# Side-chain changes in a minibinder for a GNAT acetyltransferase

The starting design is a helical, 75-residue minibinder, modelled with its second and third helices lying against a GNAT family N-acetyltransferase from an unclassified Mesorhizobium. All structures and binding effects here are computed, not measured.

Target sequence: MMGLLGVEPLPAFPAGANSQLKLSHGAARAATYEDIVFLRRLYWSFRMDEMEPVPWPPELKWAFIDQQFDLQHRHYVARFSEADFLILLHGNEPIGRLYVDTAAEQWHVIDIGFLPQWRNLGKGQVMLKTIQRQARARSASVMLHVERRNVRAQALYRRLHFRETEAGDTHIQMQWTAS

Starting binder: MSLKERLEKAFDKYFDKIENVESESELIEVISVNLPDILETLADEIDFDDIEDEQQEEVTEIWEEYIERKMKELS

Here is the predicted structure of the unmutated complex.
């Protein structure tokens, strides 16, 4: 039946052939299909607090969040076929994701996020500064989108000298250029 | 009314409010940001006590089919 069409396998990550970003040994690795289990758990950690008050059976909330993950994944790999899809590491353990496209003169931080226990420890700031430093070395700007309601991330990006360049209904586009 | 018909009527009620979406990318973003609000709106329209345990998997299938149709309408 038509309701079963959504069980198709998720597409693979692209190879990231045009990467300009170099990270420390052991800080990150390319995501593979085997990382989907971790990435679902990470995505759950992004969504659970906002979903808690929703008066739905827990199993249905799980299913809807999983479908949102699948939708995002299909969209990201189709739209950003030259991007690096990276698993962020602490030791040998996955702690977050960084999706970044460095194939053009404007680098695009598509997504960056950590498991809850790794947030607010400065790791996001360190990673963004590393990206900015390497973008400067290649005369590239850096662009990202942030949800309008995510005031904490917006504050971080402003401290790192990103400036708002466009405002949409749900997201703000911000850009950094080396001065 | 069948479960599918009830759910799709509730989905239509929500999605009629967001007619300014012009692309698949915009639809995906709108759904993602508003997922809690969408599900709360559906809970106002659907009594989950009336949905049997065996039918719960059907809810997510009906939703997925509905969203696929909406994406096709934008392509």
């Amino acid at each position: 039946m038509m309701g079963l069409l959504g069980v198709e396998p998720l597409p693979a990550f692209p190879a990231g052939a045009n990467s300009q970003l170099k990270l420390s040994h052991g800080a990150a690795r390319a995501a593979t299909y085997e990382d989907i289990v971790f990435l679902r758990r990470l995505y759950w950690s992004f969504r659970m607090d906002e979903m808690e008050p929703v008066p739905w059976p827990p199993e249905l909330k799980w299913a809807f969040i999983d479908q949102q993950f699948d939708l995002q994944h299909r969209h990201y790999v189709a739209r950003f076929s030259e991007a690096d899809f990276l698993i962020l590491l602490h030791g040998n353990e996955p702690i977050g994701r960084l999706y970044v496209d460095t194939a053009a003169e404007q680098w695009h931080v598509i997504d960056i996020g950590f498991l809850p226990q790794w947030r607010n420890l400065g790791k996001g700031q360190v990673m963004l500064k590393t990206i900015q430093r390497q973008a400067r070395a290649r005369s590239a700007s850096v662009m990202l989108h942030v949800e309008r309601r995510n005031v904490r991330a917006q504050a971080l990006y402003r401290r790192l000298h990103f400036r708002e360049t466009e405002a949409g209904d749900t997201h703000i586009q911000m850009q950094w250029t080396a001065s | 009314m069948s479960l599918k018909e009830r759910l799709e009527k509730a989905f239509d009620k929500y999605f009629d409010k967001i007619e300014n979406v012009e692309s698949e990318s915009e639809l995906i973003e709108v759904i993602s940001v508003n997922l809690p609000d969408i599900l709360e709106t559906l809970a106002d329209e659907i009594d989950f006590d009336d949905i049997e345990d065996e039918q719960q998997e059907e809810v997510t299938e009906i939703w997925e089919e509905y969203i696929e149709r909406k994406m096709k309408e934008l392509s």

On the binder's helix 2, Ile28 rests against target Leu71 and His75, and Ser32 hydrogen-bonds to target Arg47. Binder Leu35, Pro36 and Leu39 cover a nonpolar patch formed by target Met51, Val54, Trp56 and Phe64. The following loop brings binder Phe48 up to target Trp56, Pro57 and Leu60, and helix 3 runs back along target Leu60, Phe64 and Leu71.

Each step changes the parent, meaning the best design so far.

## Step 1: Phe48Pro and Trp63Tyr

This pair brings a predicted gain in affinity. Proline gives up phenylalanine's contacts with target Pro57 and Leu60 and settles against target Pro55 and Trp56, while tyrosine keeps tryptophan's contact with target Phe64. Binder Ala43 also reaches target Trp56, as binder Leu39 and Val59 stop packing there.

Proline rings often sit well against aromatic rings, which may help, but neither change is tested alone. Both carry forward into the new parent.

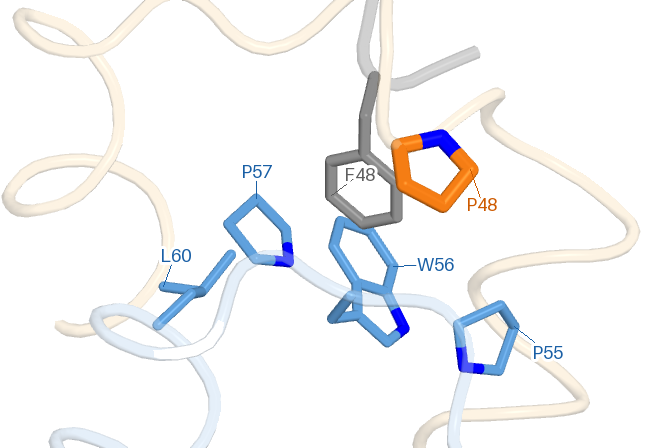
Phe48Pro beside target Pro55, Trp56, Pro57 and Leu60, with the old side chain gray, the new one orange and target residues blue. Only one of the repeated predictions is pictured each time, with dashes for its possible hydrogen bonds; the description keeps to bonds found in a majority of the models.

## Step 2: Ser32Asp and Glu64Arg

For this variant, we'd expect binding on par with the parent's. Binder Asp32 adds a salt bridge to target Arg47 and hydrogen bonds to target Tyr43 and Gln68, but brings its negative charge close to target Glu147. On helix 3, Arg64 loses glutamate's packing and backbone hydrogen bond with target Leu5. Gains and costs may cancel, and the parent stays.

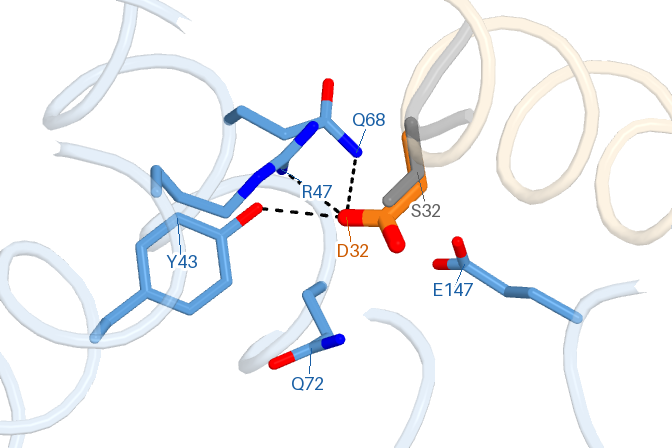
Ser32Asp among target Tyr43, Arg47, Gln68 and Glu147.

## Step 3: Asn20Asp and Ala43Gln

According to the prediction, these changes make the binder no better or worse at holding the target. The longer Gln43 keeps alanine's contact with target Trp56 and extends to target Pro55. Binder Asn20 only grazes target Asp169, and aspartate finds no lasting partner. Extra contact at this edge seems to add little, and neither change is kept.

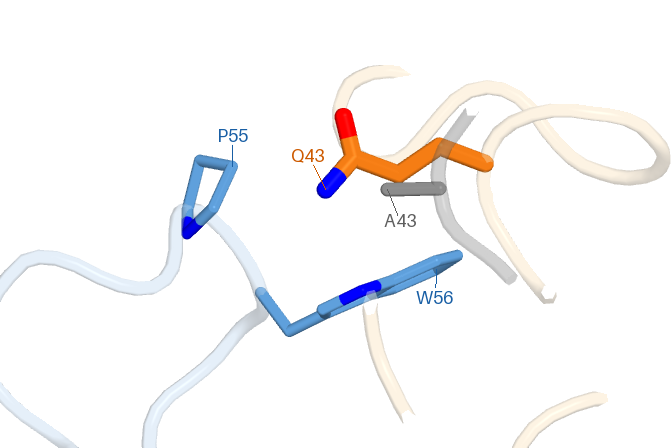
Ala43Gln next to target Pro55 and Trp56.

## Step 4: Pro36Gly, Leu42Ile and Thr60Leu

Predicted affinity falls with this trio. Binder Gly36 makes a backbone hydrogen bond to target Glu50 but loses proline's packing against target Glu50 and Met51. Binder Ile42 still meets target Trp56, and the new leucine spreads over target Leu60, Ala63 and Phe64.

Glycine removes nonpolar surface and makes a helix more flexible, so it is a plausible culprit, though not an isolated one. The parent stays.

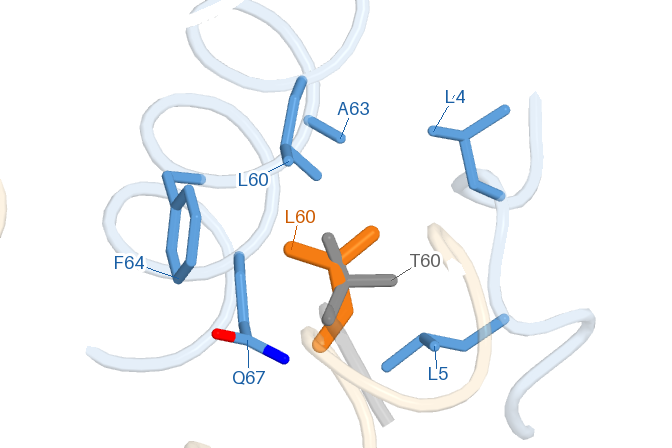
Thr60Leu facing target Leu60, Ala63, Phe64 and Gln67.

## Step 5: Pro48Asp, Glu64Tyr and Glu68Met

We'd expect this variant to bind more weakly than the parent. Binder Asp48 loses proline's hold on target Pro55 and Trp56, perhaps because a carboxylate prefers water to those rings. Binder Tyr64 leaves target Leu5 to lie against target Gln67 and Leu71 and hydrogen-bond to target Arg74. Binder position 68 remains peripheral. The new contacts apparently fail to compensate, and the changes are dropped.

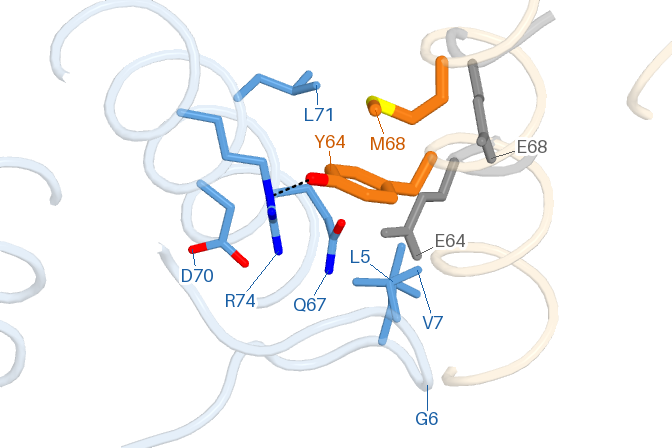
Glu64Tyr and Glu68Met near target Leu5, Gln67, Leu71 and Arg74.

## Step 6: Ser25Ala, Val59Thr and Glu64Ala

The prediction has this binder holding the target far less well. Binder position 25 only brushes the target either way. Binder Thr59 keeps valine's contacts with target Leu60 and Phe64, but places a hydroxyl in nonpolar surroundings, which may be costly.

Binder Ala64 loses the hydrogen bond to target Leu5, yet so does arginine in step 2 with no net penalty. The contacts alone don't explain so large a drop. The parent stays.

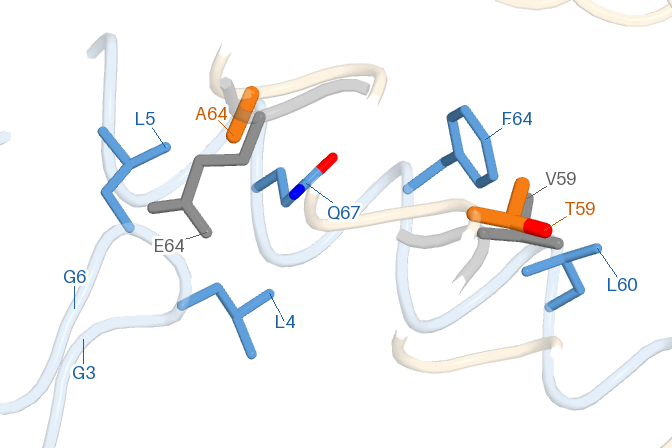
Glu64Ala and Val59Thr with target Leu5, Leu60, Phe64 and Gln67.

## Step 7: Ile28Ser, Leu35Gln and Leu42Val

The result is a large predicted loss of affinity, and the binder cannot be placed reliably. In the parent, Ile28 covers target Leu71 and His75, Leu35 nestles among target Met51, Phe64 and Ile65, and Leu42 meets target Trp56. Making these side chains polar or smaller probably erodes helix 2's hydrophobic face. None is kept.

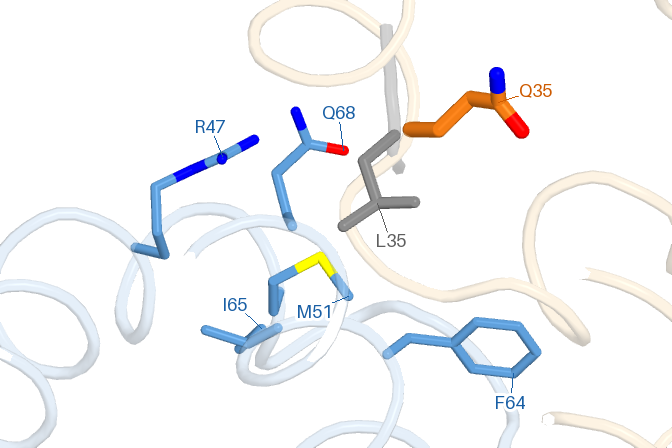
Leu35Gln, laid onto the earlier design's pose, near target Met51, Phe64 and Ile65.

## Step 8: Leu35Val and Ile51Asn

Here we'd expect far weaker binding than the parent's, and no trustworthy pose emerges. Valine is nonpolar but shorter than leucine and less suited to a helix, so it may fall short of target Met51 and Phe64. Asparagine, meanwhile, replaces a loop isoleucine that leans on target Trp56. Either could be responsible, and both are discarded.

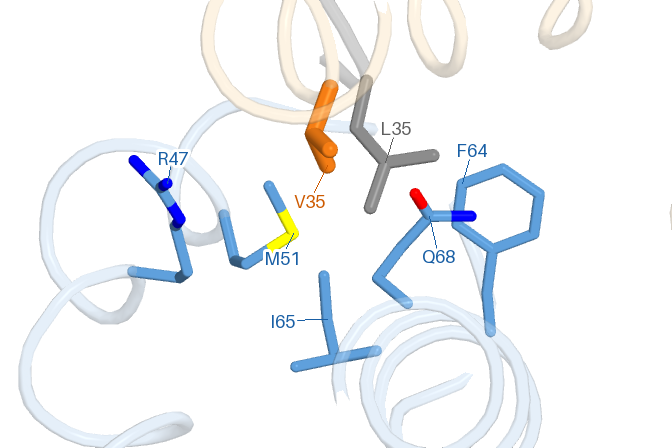
Leu35Val with target Met51, Phe64, Ile65 and Gln68.

## Step 9: Asp44Glu, Pro48Val and Thr60Leu

According to the prediction, this set makes the binder better at holding the target. Binder Leu60 retains threonine's backbone hydrogen bond to target Gln67 and adds packing across target Leu60, Ala63, Phe64 and Gln67. Binder Val48 stays on target Trp56, while position 44 has no lasting contact before or after. Elsewhere, binder Leu39 regains target Trp56, binder Val59 leaves target Leu60 and Phe64, and binder Asp53 nears the like-charged target Glu59.

Leucine's broader packing is a tempting explanation, but the same change appears in step 4's setback, so its companions matter. All three changes enter the new parent.

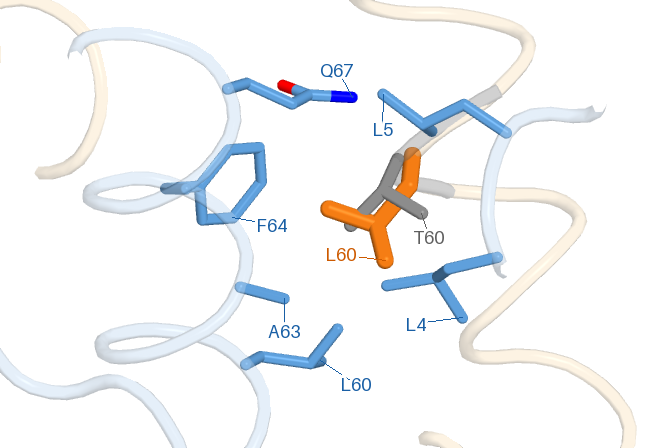
Thr60Leu alongside target Leu60, Ala63, Phe64 and Gln67.

## Step 10: Glu24Pro and Asp49Tyr

This pair lowers predicted affinity. Neither original residue steadily touches the target. Binder Tyr49 now lies over target Pro55, Trp56 and Pro57 and hydrogen-bonds to the tryptophan's backbone, but binder Ile46 and Ile51 lose that same tryptophan. Tyrosine may simply displace useful packing, and Pro24, still without a target partner, could disturb helix 2. The parent stays.

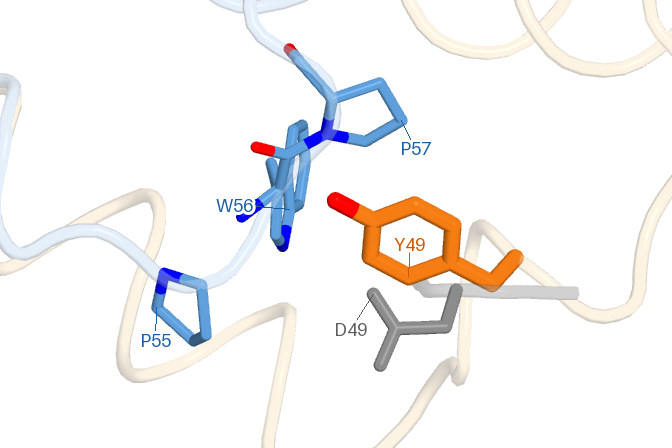
Asp49Tyr beside target Pro55, Trp56 and Pro57.

## Step 11: Val33Ala and Glu64Arg

We'd expect this variant to bind about as well as the parent. Binder Ala33 loses valine's contact with target Glu147, keeps target Thr170 and gains a backbone hydrogen bond to target Arg149. Binder Arg64 rests on target Val7, where glutamate only skims target Leu5 and Gln67. The pair seems tolerated but is not carried forward.

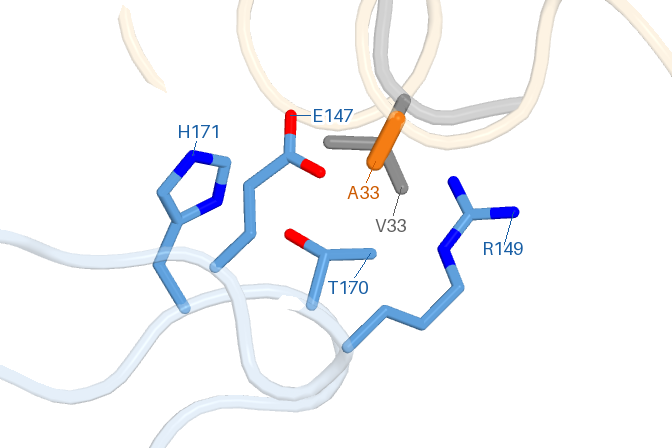
Val33Ala near target Glu147, Arg149, Thr170 and His171.

## Step 12: Glu57Val and Glu64Phe

These changes are predicted to make the binder far worse at holding the target, with no dependable pose. The parent's glutamates only graze it, Glu57 at target Leu4 and Glu64 at target Leu5 and Gln67, so lost contacts explain little. Swapping charges for greasy side chains at the rim may be unfavorable in itself. Both are dropped.

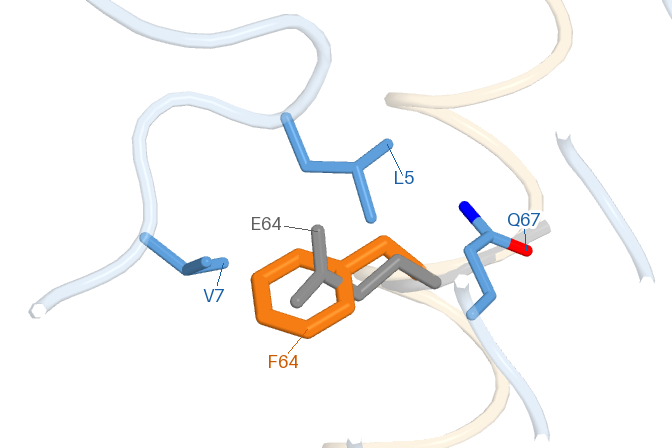
Glu64Phe, laid onto the earlier design's pose, near target Leu5, Val7 and Gln67.

## Step 13: Pro36Leu, Ile46Trp and Tyr63Ile

Predicted affinity drops sharply, and the binder's placement becomes uncertain. In the parent, Pro36 fits against target Glu50 and Met51, Ile46 against target Trp56, and Tyr63 against target Phe64. Leucine and tryptophan may crowd their sites, while isoleucine removes an aromatic pairing. The effects cannot be separated, and the parent stays.

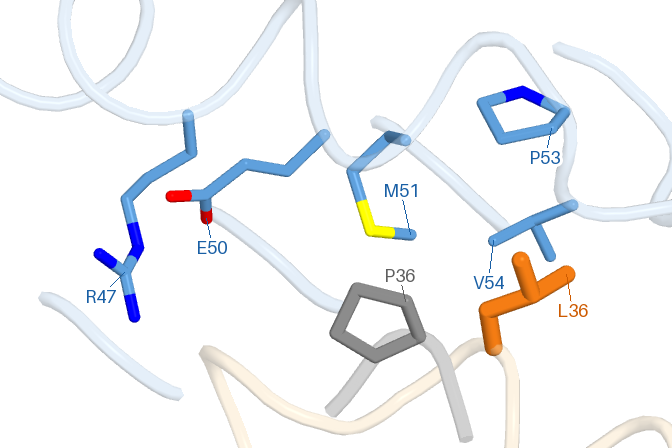
Pro36Leu with target Glu50, Met51, Pro53 and Val54.

## Step 14: Pro36Lys and Glu40Val

For this pair, we'd expect much weaker binding than the parent's. Binder Lys36 trades proline's packing on target Glu50 and Met51 for target Val54, without forming a salt bridge to the glutamate. Binder position 40 is marginal either way. Alongside the glycine and leucine variants, this suggests that proline's compact ring, or the helix shape it imposes, suits the site. Neither change is kept.

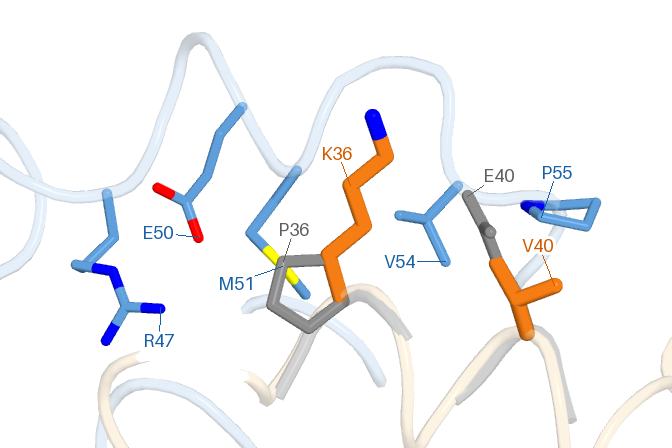
Pro36Lys and Glu40Val near target Glu50, Met51, Val54 and Pro55.

## Step 15: Leu35Asn and Tyr63Phe

According to the prediction, the binder becomes far worse at holding the target, and its pose is unresolved. Phenylalanine removes only a hydroxyl and retains the ring that meets target Phe64. Asparagine is the likelier cause, since it puts a short polar amide where leucine contacts target Met51, Phe64 and Gln68. The parent stays.

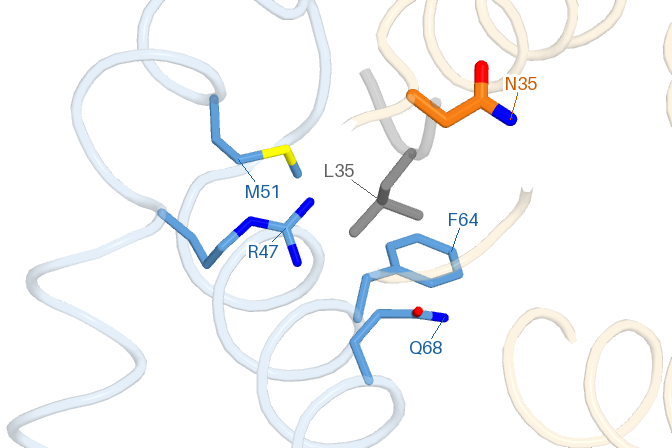
Leu35Asn, laid onto the earlier design's pose, among target Met51, Phe64 and Gln68.

## Step 16: Ile31Met and Leu35Arg

This variant shows a large predicted loss of affinity and has no reliable pose. The parent's Ile31 only brushes target Gln68, whereas its Leu35 is central. Arginine there would push a bulky positive group toward target Met51 and Phe64, near the like-charged target Arg47, which probably accounts for much of the loss. Both changes are discarded.

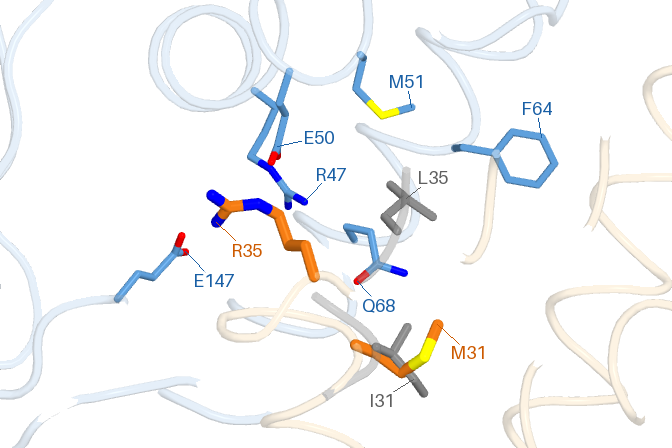
Leu35Arg and Ile31Met, laid onto the earlier design's pose, with target Arg47, Met51, Phe64 and Gln68.

## Step 17: Ile28Val, Ile46Met and Tyr63Gln

We'd expect far weaker binding than the parent's, with no convincing placement. Valine shortens the side chain reaching target Leu71 and His75, methionine puts a more flexible one by target Trp56, and glutamine takes an aromatic partner from target Phe64. Any of these might contribute, and none is kept.

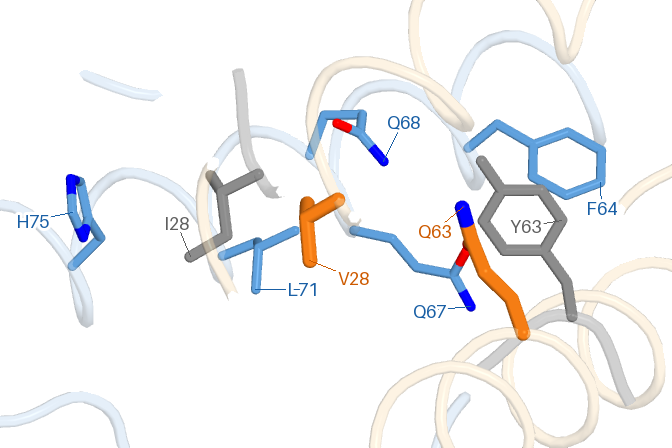
Tyr63Gln and Ile28Val, laid onto the earlier design's pose, near target Phe64, Leu71 and His75.

## The final design: Asp44Glu, Phe48Val, Thr60Leu and Trp63Tyr

The best design overall comes from step 9. It is predicted to bind far better than the start, with a confidently modelled interface.

Final binder: MSLKERLEKAFDKYFDKIENVESESELIEVISVNLPDILETLAEEIDVDDIEDEQQEEVLEIYEEYIERKMKELS

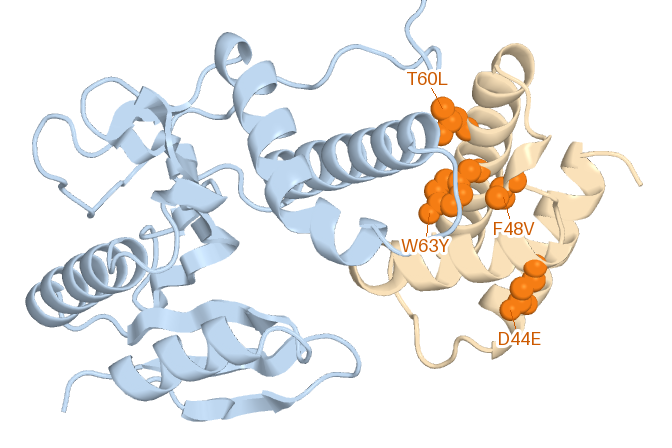
The whole final complex, with the target pale blue, the binder pale orange and side chains that differ from the start as orange spheres.

## What this target wants

The predictions favor nonpolar coverage of target Met51, Trp56, Leu60 and Phe64. Because changes always come in groups, preferences at single positions remain inferences.

On binder helix 2, they favor Leu35 against target Met51 and Phe64, with Pro36 beside it. Every variant replacing either fares worse. Binder Ile28 extends the packing to target Leu71 and His75, and a small polar residue at binder position 32 engages target Arg47.

Around target Trp56, the favored arrangement is a cluster of aliphatic side chains: binder Leu39, Leu42, Ile46, Val48, Ile51 and Val59. On binder helix 3, Leu60 and Tyr63 together cover target Phe64, while position 64 does best as glutamate or arginine.

The predictions argue against polar or shorter residues at binder position 35, polar groups at 48 and 59, replacing Tyr63 with isoleucine or glutamine, and stripping charge from helix 3's rim. They favor preserving the central hydrophobic packing over collecting extra contacts around it.